Interviewer: Our target is YhjD, a protein from Bacillales: MTRIPEEVRDMIDQAIYLPMTISILNRDLSVVEKSPFKLKQPYLHLIEESLKLAQKDLQQVKRELHRQKIKVTKIKHDEAFTMYSFLYQGYEEQHNYFNPRIRNKVCELLTEYLVKV

The starting binder is a nanobody: EVQLLESGGGEVQPGGSLRLSCAASGSISKDDFISWYRQAPGKQREWVSTIDYDGTLYYAESVKGRFTISRDNAKNTLYLQMSSLRAEDTAVYYCARFPRRGRVRGRSFDYWGQGTLVTVKP

Backbone model:
């Protein structure tokens, strides 16, 4: 039985997805910088502002995880699954994440940042 | 506790077909991921196919279009229909259950069957 409340789980999920989103944005920034786009500046600006927003949100999530003494650690992965350990209120829980669902969530999150700018 | 038992393995010629079954005893949560994995001699175990808990079907690129995963809830049984088999499909095939949600103190365990051997003869 899980002891992790849904709202805490949502925060832990953001702590998993946001670093991946930021990594993708950093990679895409380099791709656009080297691209043959006629006018690069709007796309570079969009990515840079999205990075700022995502980094701000990640910092807030990390602060809250620290305040609640929650620790999230990647334990193992394979082609389809990634397992994390969550320490919450003195309990360890191991949760298996399905990689295609991670990718879909990261894609949704990335889209949200790009649209906000 | 869930026990998984694979069956339906055997020898087949290239281009042939086999259907593997995985009978589950005990209760499987609707939130579990149900998967097939395989391990060829001397190689690491590799993922083959998964039924997501929303019913979406996923396949490794190497088997896409040739293998079909399905589930019979009345019989509590998972199937892997394999067609257009190739020599590289030779492996021990495992049924696995992965909980979506973890367990306290590292007691959330992946459940694996004992495996069934598929041999595709050249």
């Amino acid at each position: 039985m899980t002891r992790i409340p849904e709202e805490v789980r949502d925060m832990i999920d953001q702590a998993i997805y946001l670093p991946m989103t930021i990594s993708i944005l950093n990679r895409d920034l380099s791709v656009v910088e080297k691209s043959p786009f006629k006018l690069k500046q709007p796309y570079l600006h969009l990515i840079e502002e999205s990075l700022k927003l995502a980094q701000k949100d990640l910092q807030q999530v990390k602060r809250e995880l620290h305040r609640q003494k929650i620790k999230v650690t990647k334990i193992k992965h394979d082609e389809a699954f990634t397992m994390y350990s969550f320490l919450y209120q003195g309990y360890e829980e191991q949760h298996n994440y399905f990689n295609p669902r991670i990718r879909n969530k990261v894609c949704e999150l990335l889209t949200e940042y790009l649209v906000k700018v | 506790e869930v026990q998984l038992l694979e069956s339906g393995g055997g020898e087949v010629q290239p281009g042939g077909s086999l259907r593997l079954s995985c009978a589950a005893s005990g209760s499987i949560s609707k939130d579990d991921f149900i998967s097939w994995y395989r391990q060829a001699p001397g190689k690491q175990r590799e993922w083959v196919s998964t039924i997501d808990y929303d019913g979406t079907l996923y396949y490794a690129e190497s088997v896409k279009g040739r293998f079909t995963i399905s589930r019979d809830n009345a019989k509590n049984t998972l199937y892997l229909q394999m067609s257009s088999l190739r020599a590289e499909d030779t492996a021990v095939y495992y049924c696995a259950r992965f909980p979506r949600r973890g367990r306290v103190r590292g007691r959330s365990f992946d459940y694996w069957g004992q495996g069934t051997l598929v041999t595709v003869k050249p």

Where does it sit?

Designer: Mainly on the target's strands, around Phe81 and from Tyr91 to Phe98, reaching nearby loops and the helical Pro100 and Arg101. Numbering is sequential along each chain, with no antibody scheme. All structures and binding changes here are predicted, not measured.

Interviewer: In the first trial, is the effect of Asp52Arg + Gly106Phe on affinity positive, negative, or null?

Designer: Strongly negative in the prediction. Binder Asp52, in CDR2, rests against target Phe98 and forms a salt bridge with target Arg101, while CDR3's Gly106 only grazes the target. The variant has no reliable pose. Repulsion between the arginines is plausible, but either mutation could contribute.

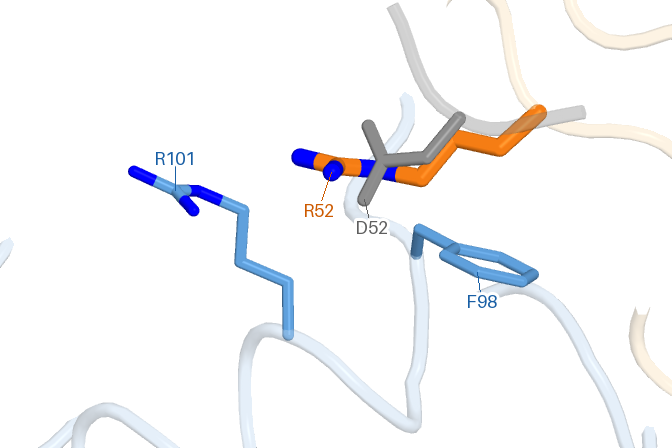
Asp52Arg near target Phe98 and Arg101, with the old side chain gray, the new one orange and target residues blue. In every panel, a dashed line is a polar contact in that particular model; a bond that most other predictions lack is treated as absent in the text.

Interviewer: I only have budget for variants that improve binding. Does Asp52Ala + Tyr53Arg qualify?

Designer: It doesn't; predicted binding goes down. Binder Tyr53 lies against target Arg101 and hydrogen-bonds to it. The new placement is uncertain, but removing an acid and adding a positive charge probably suits that arginine poorly.

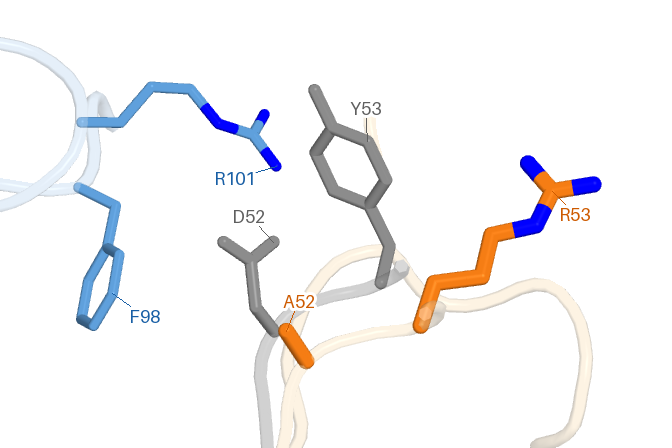
Asp52Ala + Tyr53Arg beside target Phe98 and Arg101.

Interviewer: What happens to binding if we go with Phe33Ile + Ser108His?

Designer: It is expected to weaken. CDR1's Phe33 nestles against target Phe81 and Phe98, while CDR3's Ser108 skims target Gln94. No dependable pose emerges, though isoleucine may cover that aromatic patch less well than a ring.

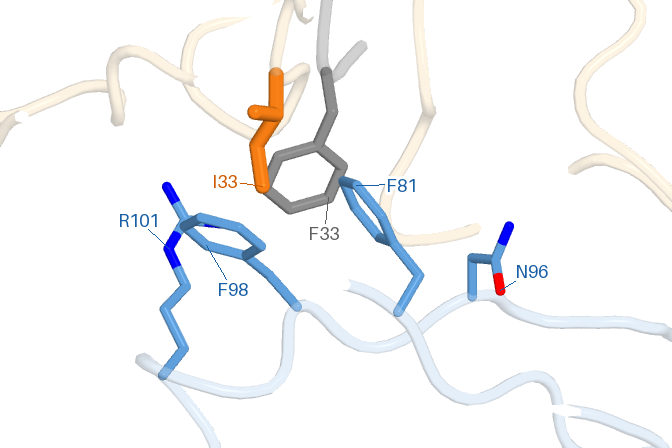
Phe33Ile with target Phe81, Asn96 and Phe98.

Interviewer: Is Phe33Arg + Asp52Glu positive, negative, or null?

Designer: Negative, with a large predicted drop and no trustworthy new contacts. Arginine would bring charge to the target's phenylalanines, and glutamate, though still acidic, may be too long to replace binder Asp52.

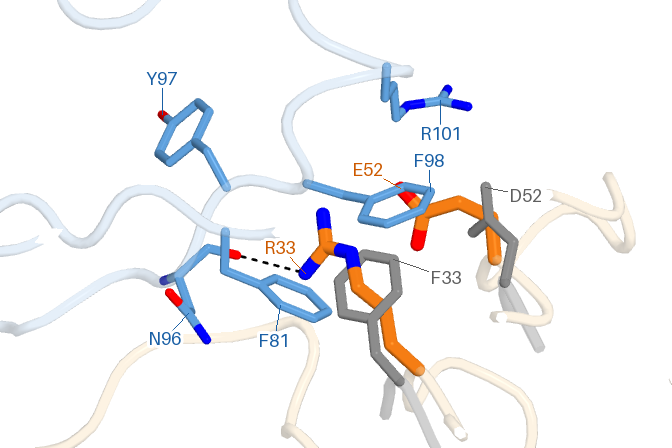
Phe33Arg + Asp52Glu near target Phe81, Phe98 and Arg101.

Interviewer: Does Phe33Tyr + Arg101Tyr qualify for my budget?

Designer: It qualifies; predicted binding goes up, making this the baseline. Binder Tyr33 keeps both phenylalanine contacts and reaches target Asn96. In CDR3, binder Tyr101 still meets target His95, adds target Thr2, and removes a positive charge near target Arg9. Binder Pro99 and Arg100 also gain backbone hydrogen bonds to target Asn96. Less repulsion may help, but I can't divide the credit.

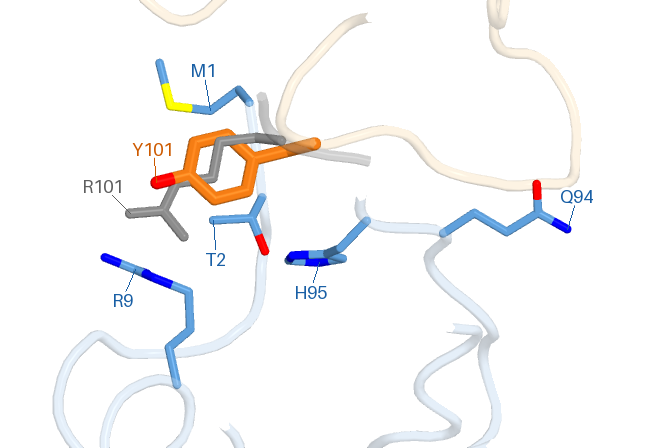
Binder Arg101Tyr among target Thr2, Arg9 and His95.

Interviewer: What happens with Asp52Phe + Phe109Tyr?

Designer: Modelled binding gets much weaker, and the pose is unresolved. Phenylalanine cannot supply binder Asp52's salt bridge. CDR3's Phe109 sits against target Met83 and Gln94, where an added hydroxyl might also fit poorly.

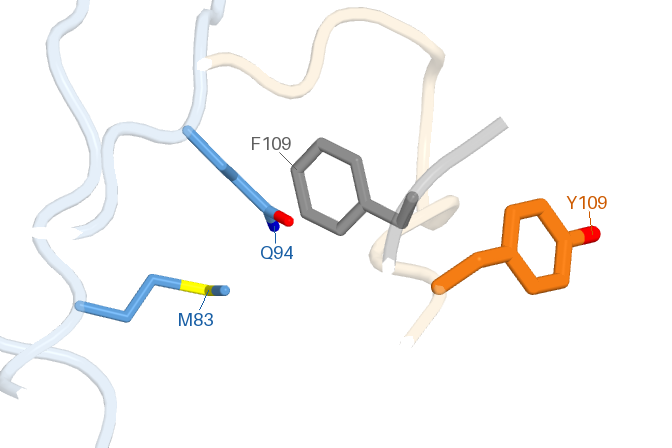
Phe109Tyr beside target Met83 and Gln94.

Interviewer: Is the effect of Val104Thr + Phe109Leu positive, negative, or null?

Designer: Positive, by the prediction, so both join the baseline. CDR3's Val104 touches target Glu92 and Gln94; threonine keeps the Gln94 contact and adds a hydrogen bond there. Binder Leu109 still meets target Met83 and Gln94, so that contact needs no ring. Binder Asp52 also settles against target Arg101. Either mutation could be responsible.

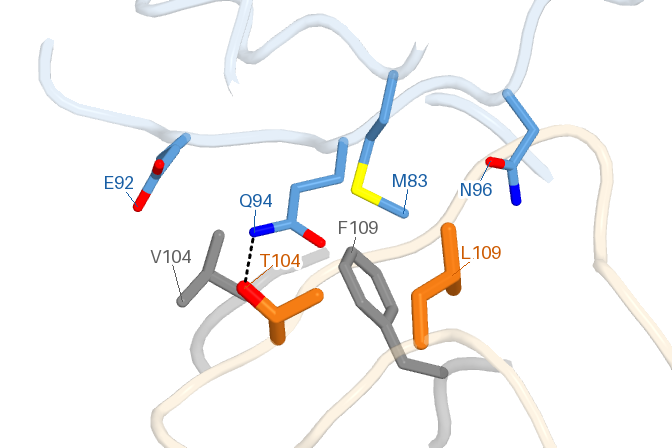
Val104Thr + Phe109Leu with target Met83, Glu92 and Gln94.

Interviewer: Is Tyr33Glu + Phe98Trp worth my budget?

Designer: No; computed binding falls steeply, with no convincing placement. Binder Tyr33 and CDR3's Phe98 both lean on target Phe81. Glutamate would put charge on that nonpolar surface, and tryptophan may crowd it.

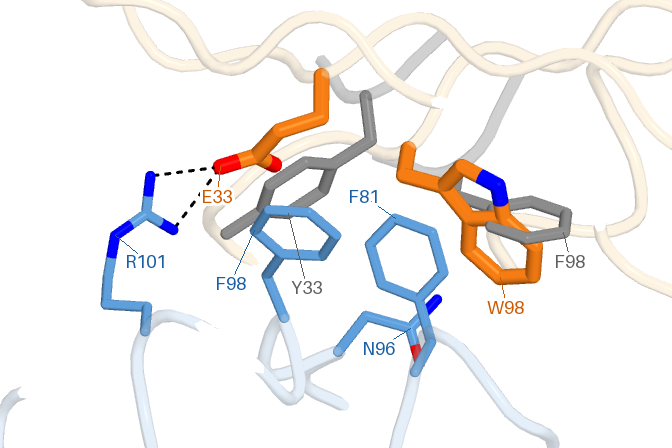
Binder Tyr33Glu + Phe98Trp near target Phe81, Asn96 and Phe98.

Interviewer: What if we go with Asp54Phe + Gly102Ile?

Designer: Binding is predicted to weaken greatly. CDR2's Asp54 forms a salt bridge with target Arg101, and CDR3's Gly102 pairs backbone to backbone with target Gln94. The new arrangement is uncertain, but the acid is gone, and a branched side chain could disturb that pairing.

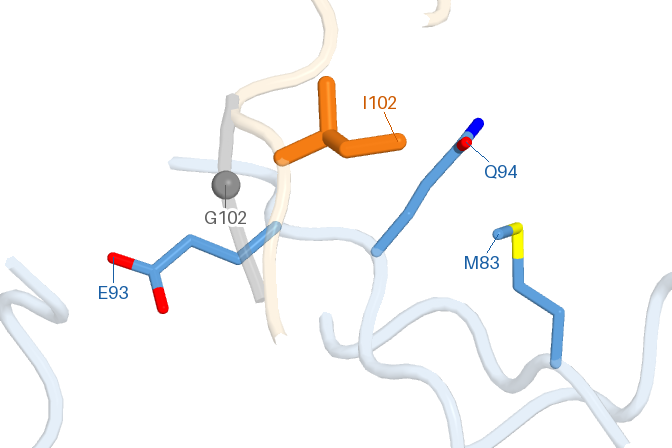
Gly102Ile beside target Met83, Glu93 and Gln94.

Interviewer: Positive, negative, or null for Tyr53Trp + Asp54His?

Designer: Strongly negative, as modelled. Binder Trp53 still touches target Arg101 but loses the hydrogen bond, and His54 replaces the salt bridge with no lasting contact. Binder Asp52 also loses its packing, suggesting a wider disturbance of CDR2.

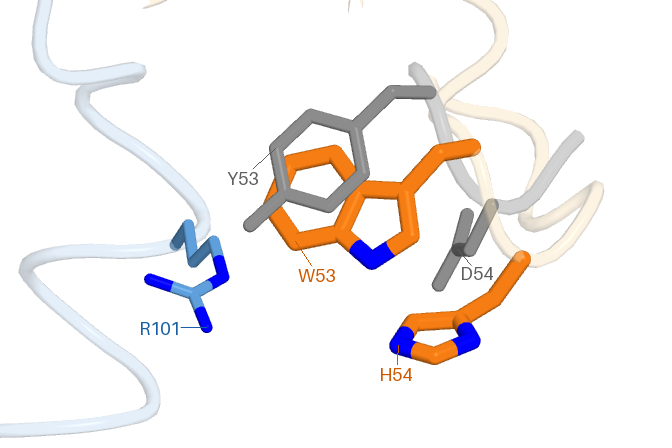
Tyr53Trp + Asp54His around target Arg101.

Interviewer: Does Tyr53Phe + Arg100Lys qualify as an improvement?

Designer: It doesn't; predicted binding is about flat, so the baseline stays. Without its hydroxyl, binder Phe53 only brushes target Arg101, while Lys100 keeps the backbone bond to target Asn96. The binder's Asp54 salt bridge and Thr104 hydrogen bond also disappear, and the contacts don't explain why this costs so little.

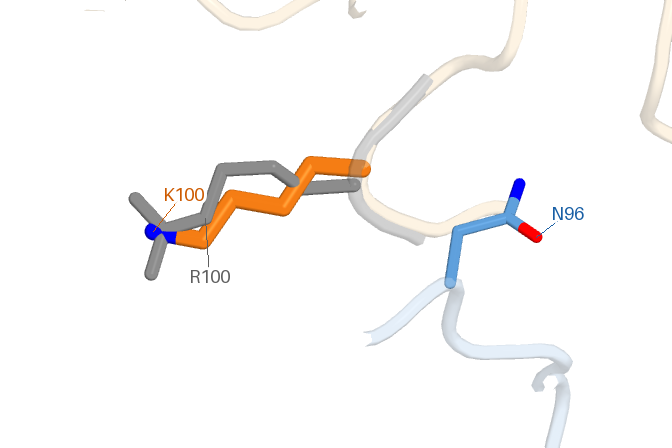
Arg100Lys next to target Asn96.

Interviewer: What happens to binding with Thr50Ala + Tyr101His?

Designer: It drops sharply in the prediction. CDR2's Thr50 touches target Phe81 and Phe98, and binder Tyr101 now spreads across target Met1, Thr2, Glu93 and His95. Smaller side chains may leave both patches less covered, though there is no reliable pose to check.

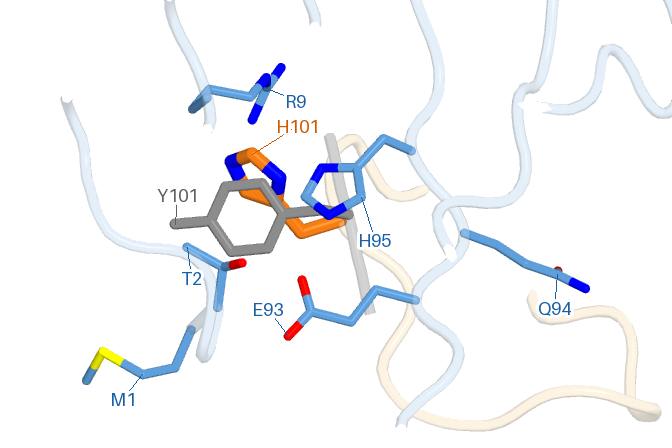
Tyr101His among target Met1, Thr2, Glu93 and His95.

Interviewer: Is Asp54Ser + Tyr101Asn positive, negative, or null?

Designer: Negative, by a wide computed margin. Binder Ser54 loses the salt bridge, and Asn101 keeps only target His95 among the tyrosine's partners. Together with the histidine trial, this hints that binder position 101 benefits from a large ring, though neither trial isolates it.

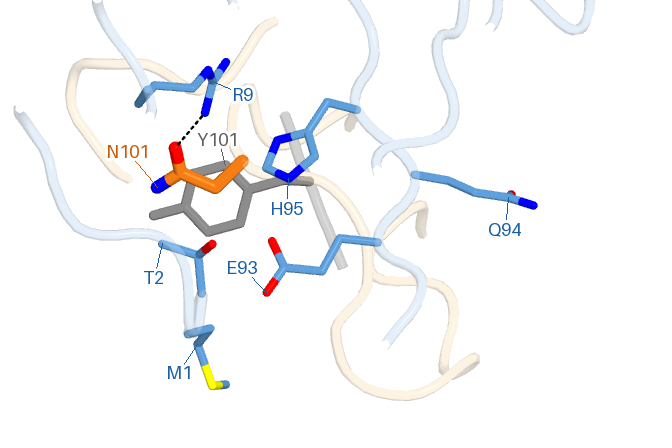
Tyr101Asn with target Met1, Thr2, Glu93 and His95.

Interviewer: Would Tyr53Ser + Thr104Val earn a place in my budget?

Designer: No; expected binding goes down. Binder Ser53 hydrogen-bonds to target Arg101 but lacks the ring's packing, and the neighbouring Asp54 salt bridge goes. Returning binder position 104 to valine removes its hydrogen bond to target Gln94. These losses may add up.

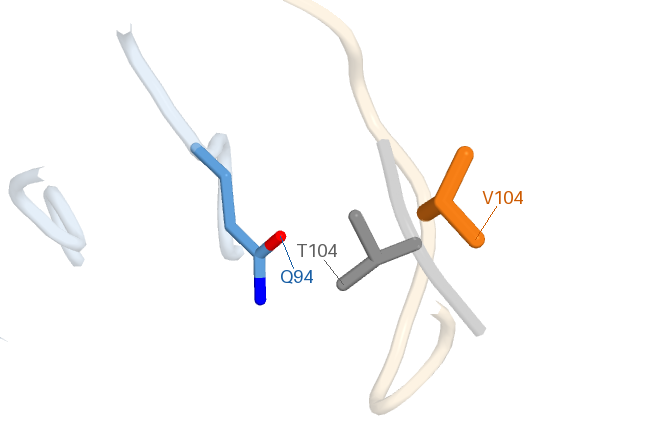
Thr104Val beside target Gln94.

Interviewer: What happens if we choose Tyr58Leu + Asp110Ser?

Designer: Predicted binding gets much weaker. In CDR2, Leu58 keeps the tyrosine's contacts with target Phe98 and Pro100. In CDR3, Ser110 loses the aspartate's salt bridge to target Lys76 and hydrogen bond to target Asn96. That makes the serine suspect, without clearing the leucine.

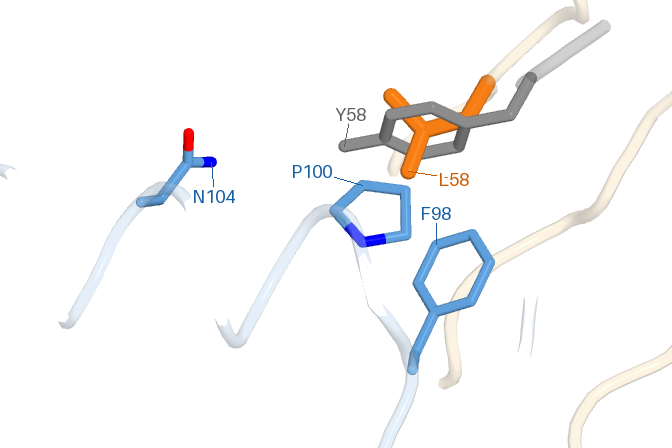
Tyr58Leu near target Phe98 and Pro100.

Interviewer: Is the effect of Phe98Ile + Arg100Pro positive, negative, or null?

Designer: Positive in the prediction, and this becomes the baseline. Binder Ile98 keeps target Phe81 and adds target Asn96. Binder Pro100 retains the backbone bond to Asn96 and may stiffen CDR3 in a suitable shape, though either mutation could supply the gain. It comes despite binder Asp110 losing its salt bridge.

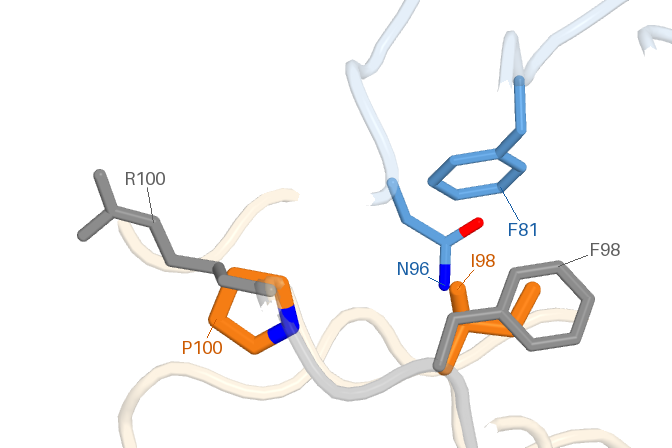
Binder Phe98Ile + Arg100Pro with target Phe81 and Asn96.

Interviewer: Which design comes out best overall?

Designer: The one carrying Phe33Tyr + Phe98Ile + Arg100Pro + Arg101Tyr + Val104Thr + Phe109Leu. Its predicted binding is far better than the starting nanobody's, with moderate confidence in the interface.

Its sequence is: EVQLLESGGGEVQPGGSLRLSCAASGSISKDDYISWYRQAPGKQREWVSTIDYDGTLYYAESVKGRFTISRDNAKNTLYLQMSSLRAEDTAVYYCARIPPYGRTRGRSLDYWGQGTLVTVKP

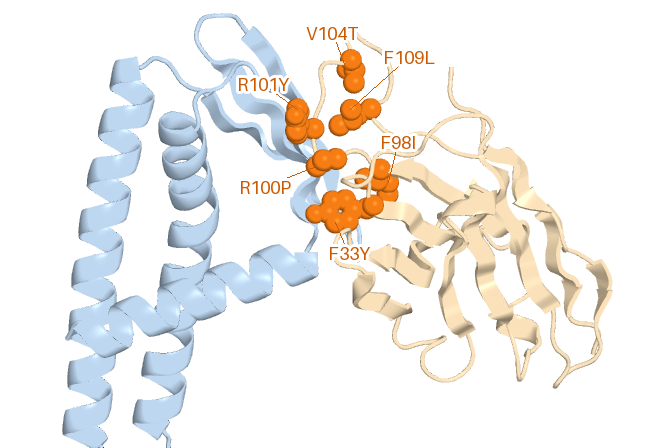
The final complex, with the target pale blue, the binder pale orange and side chains that differ from the start as orange spheres.

Interviewer: What does this target want from a binder?

Designer: The predictions favor covering target Phe81 and Phe98 with uncharged side chains: an aromatic ring at binder position 33, supported by Thr50, Tyr58 and Ile98. Around target Arg101, they favor the binder's short acids, Asp52 and Asp54, flanking tyrosine or perhaps phenylalanine at 53.

In CDR3, they favor Pro99, Pro100 and Gly102 making backbone bonds to the target's Gln94 to Asn96 strand, with Asp110 also bonding to Asn96. The binder's broad Tyr101 lies by target His95, its small polar Thr104 by Gln94, and its nonpolar Leu109 by Met83.

They argue against charge at binder position 33, replacing either CDR2 acid, a smaller side chain at 101, or bulk at 102. Because every trial pairs two mutations, each single-position preference remains an inference.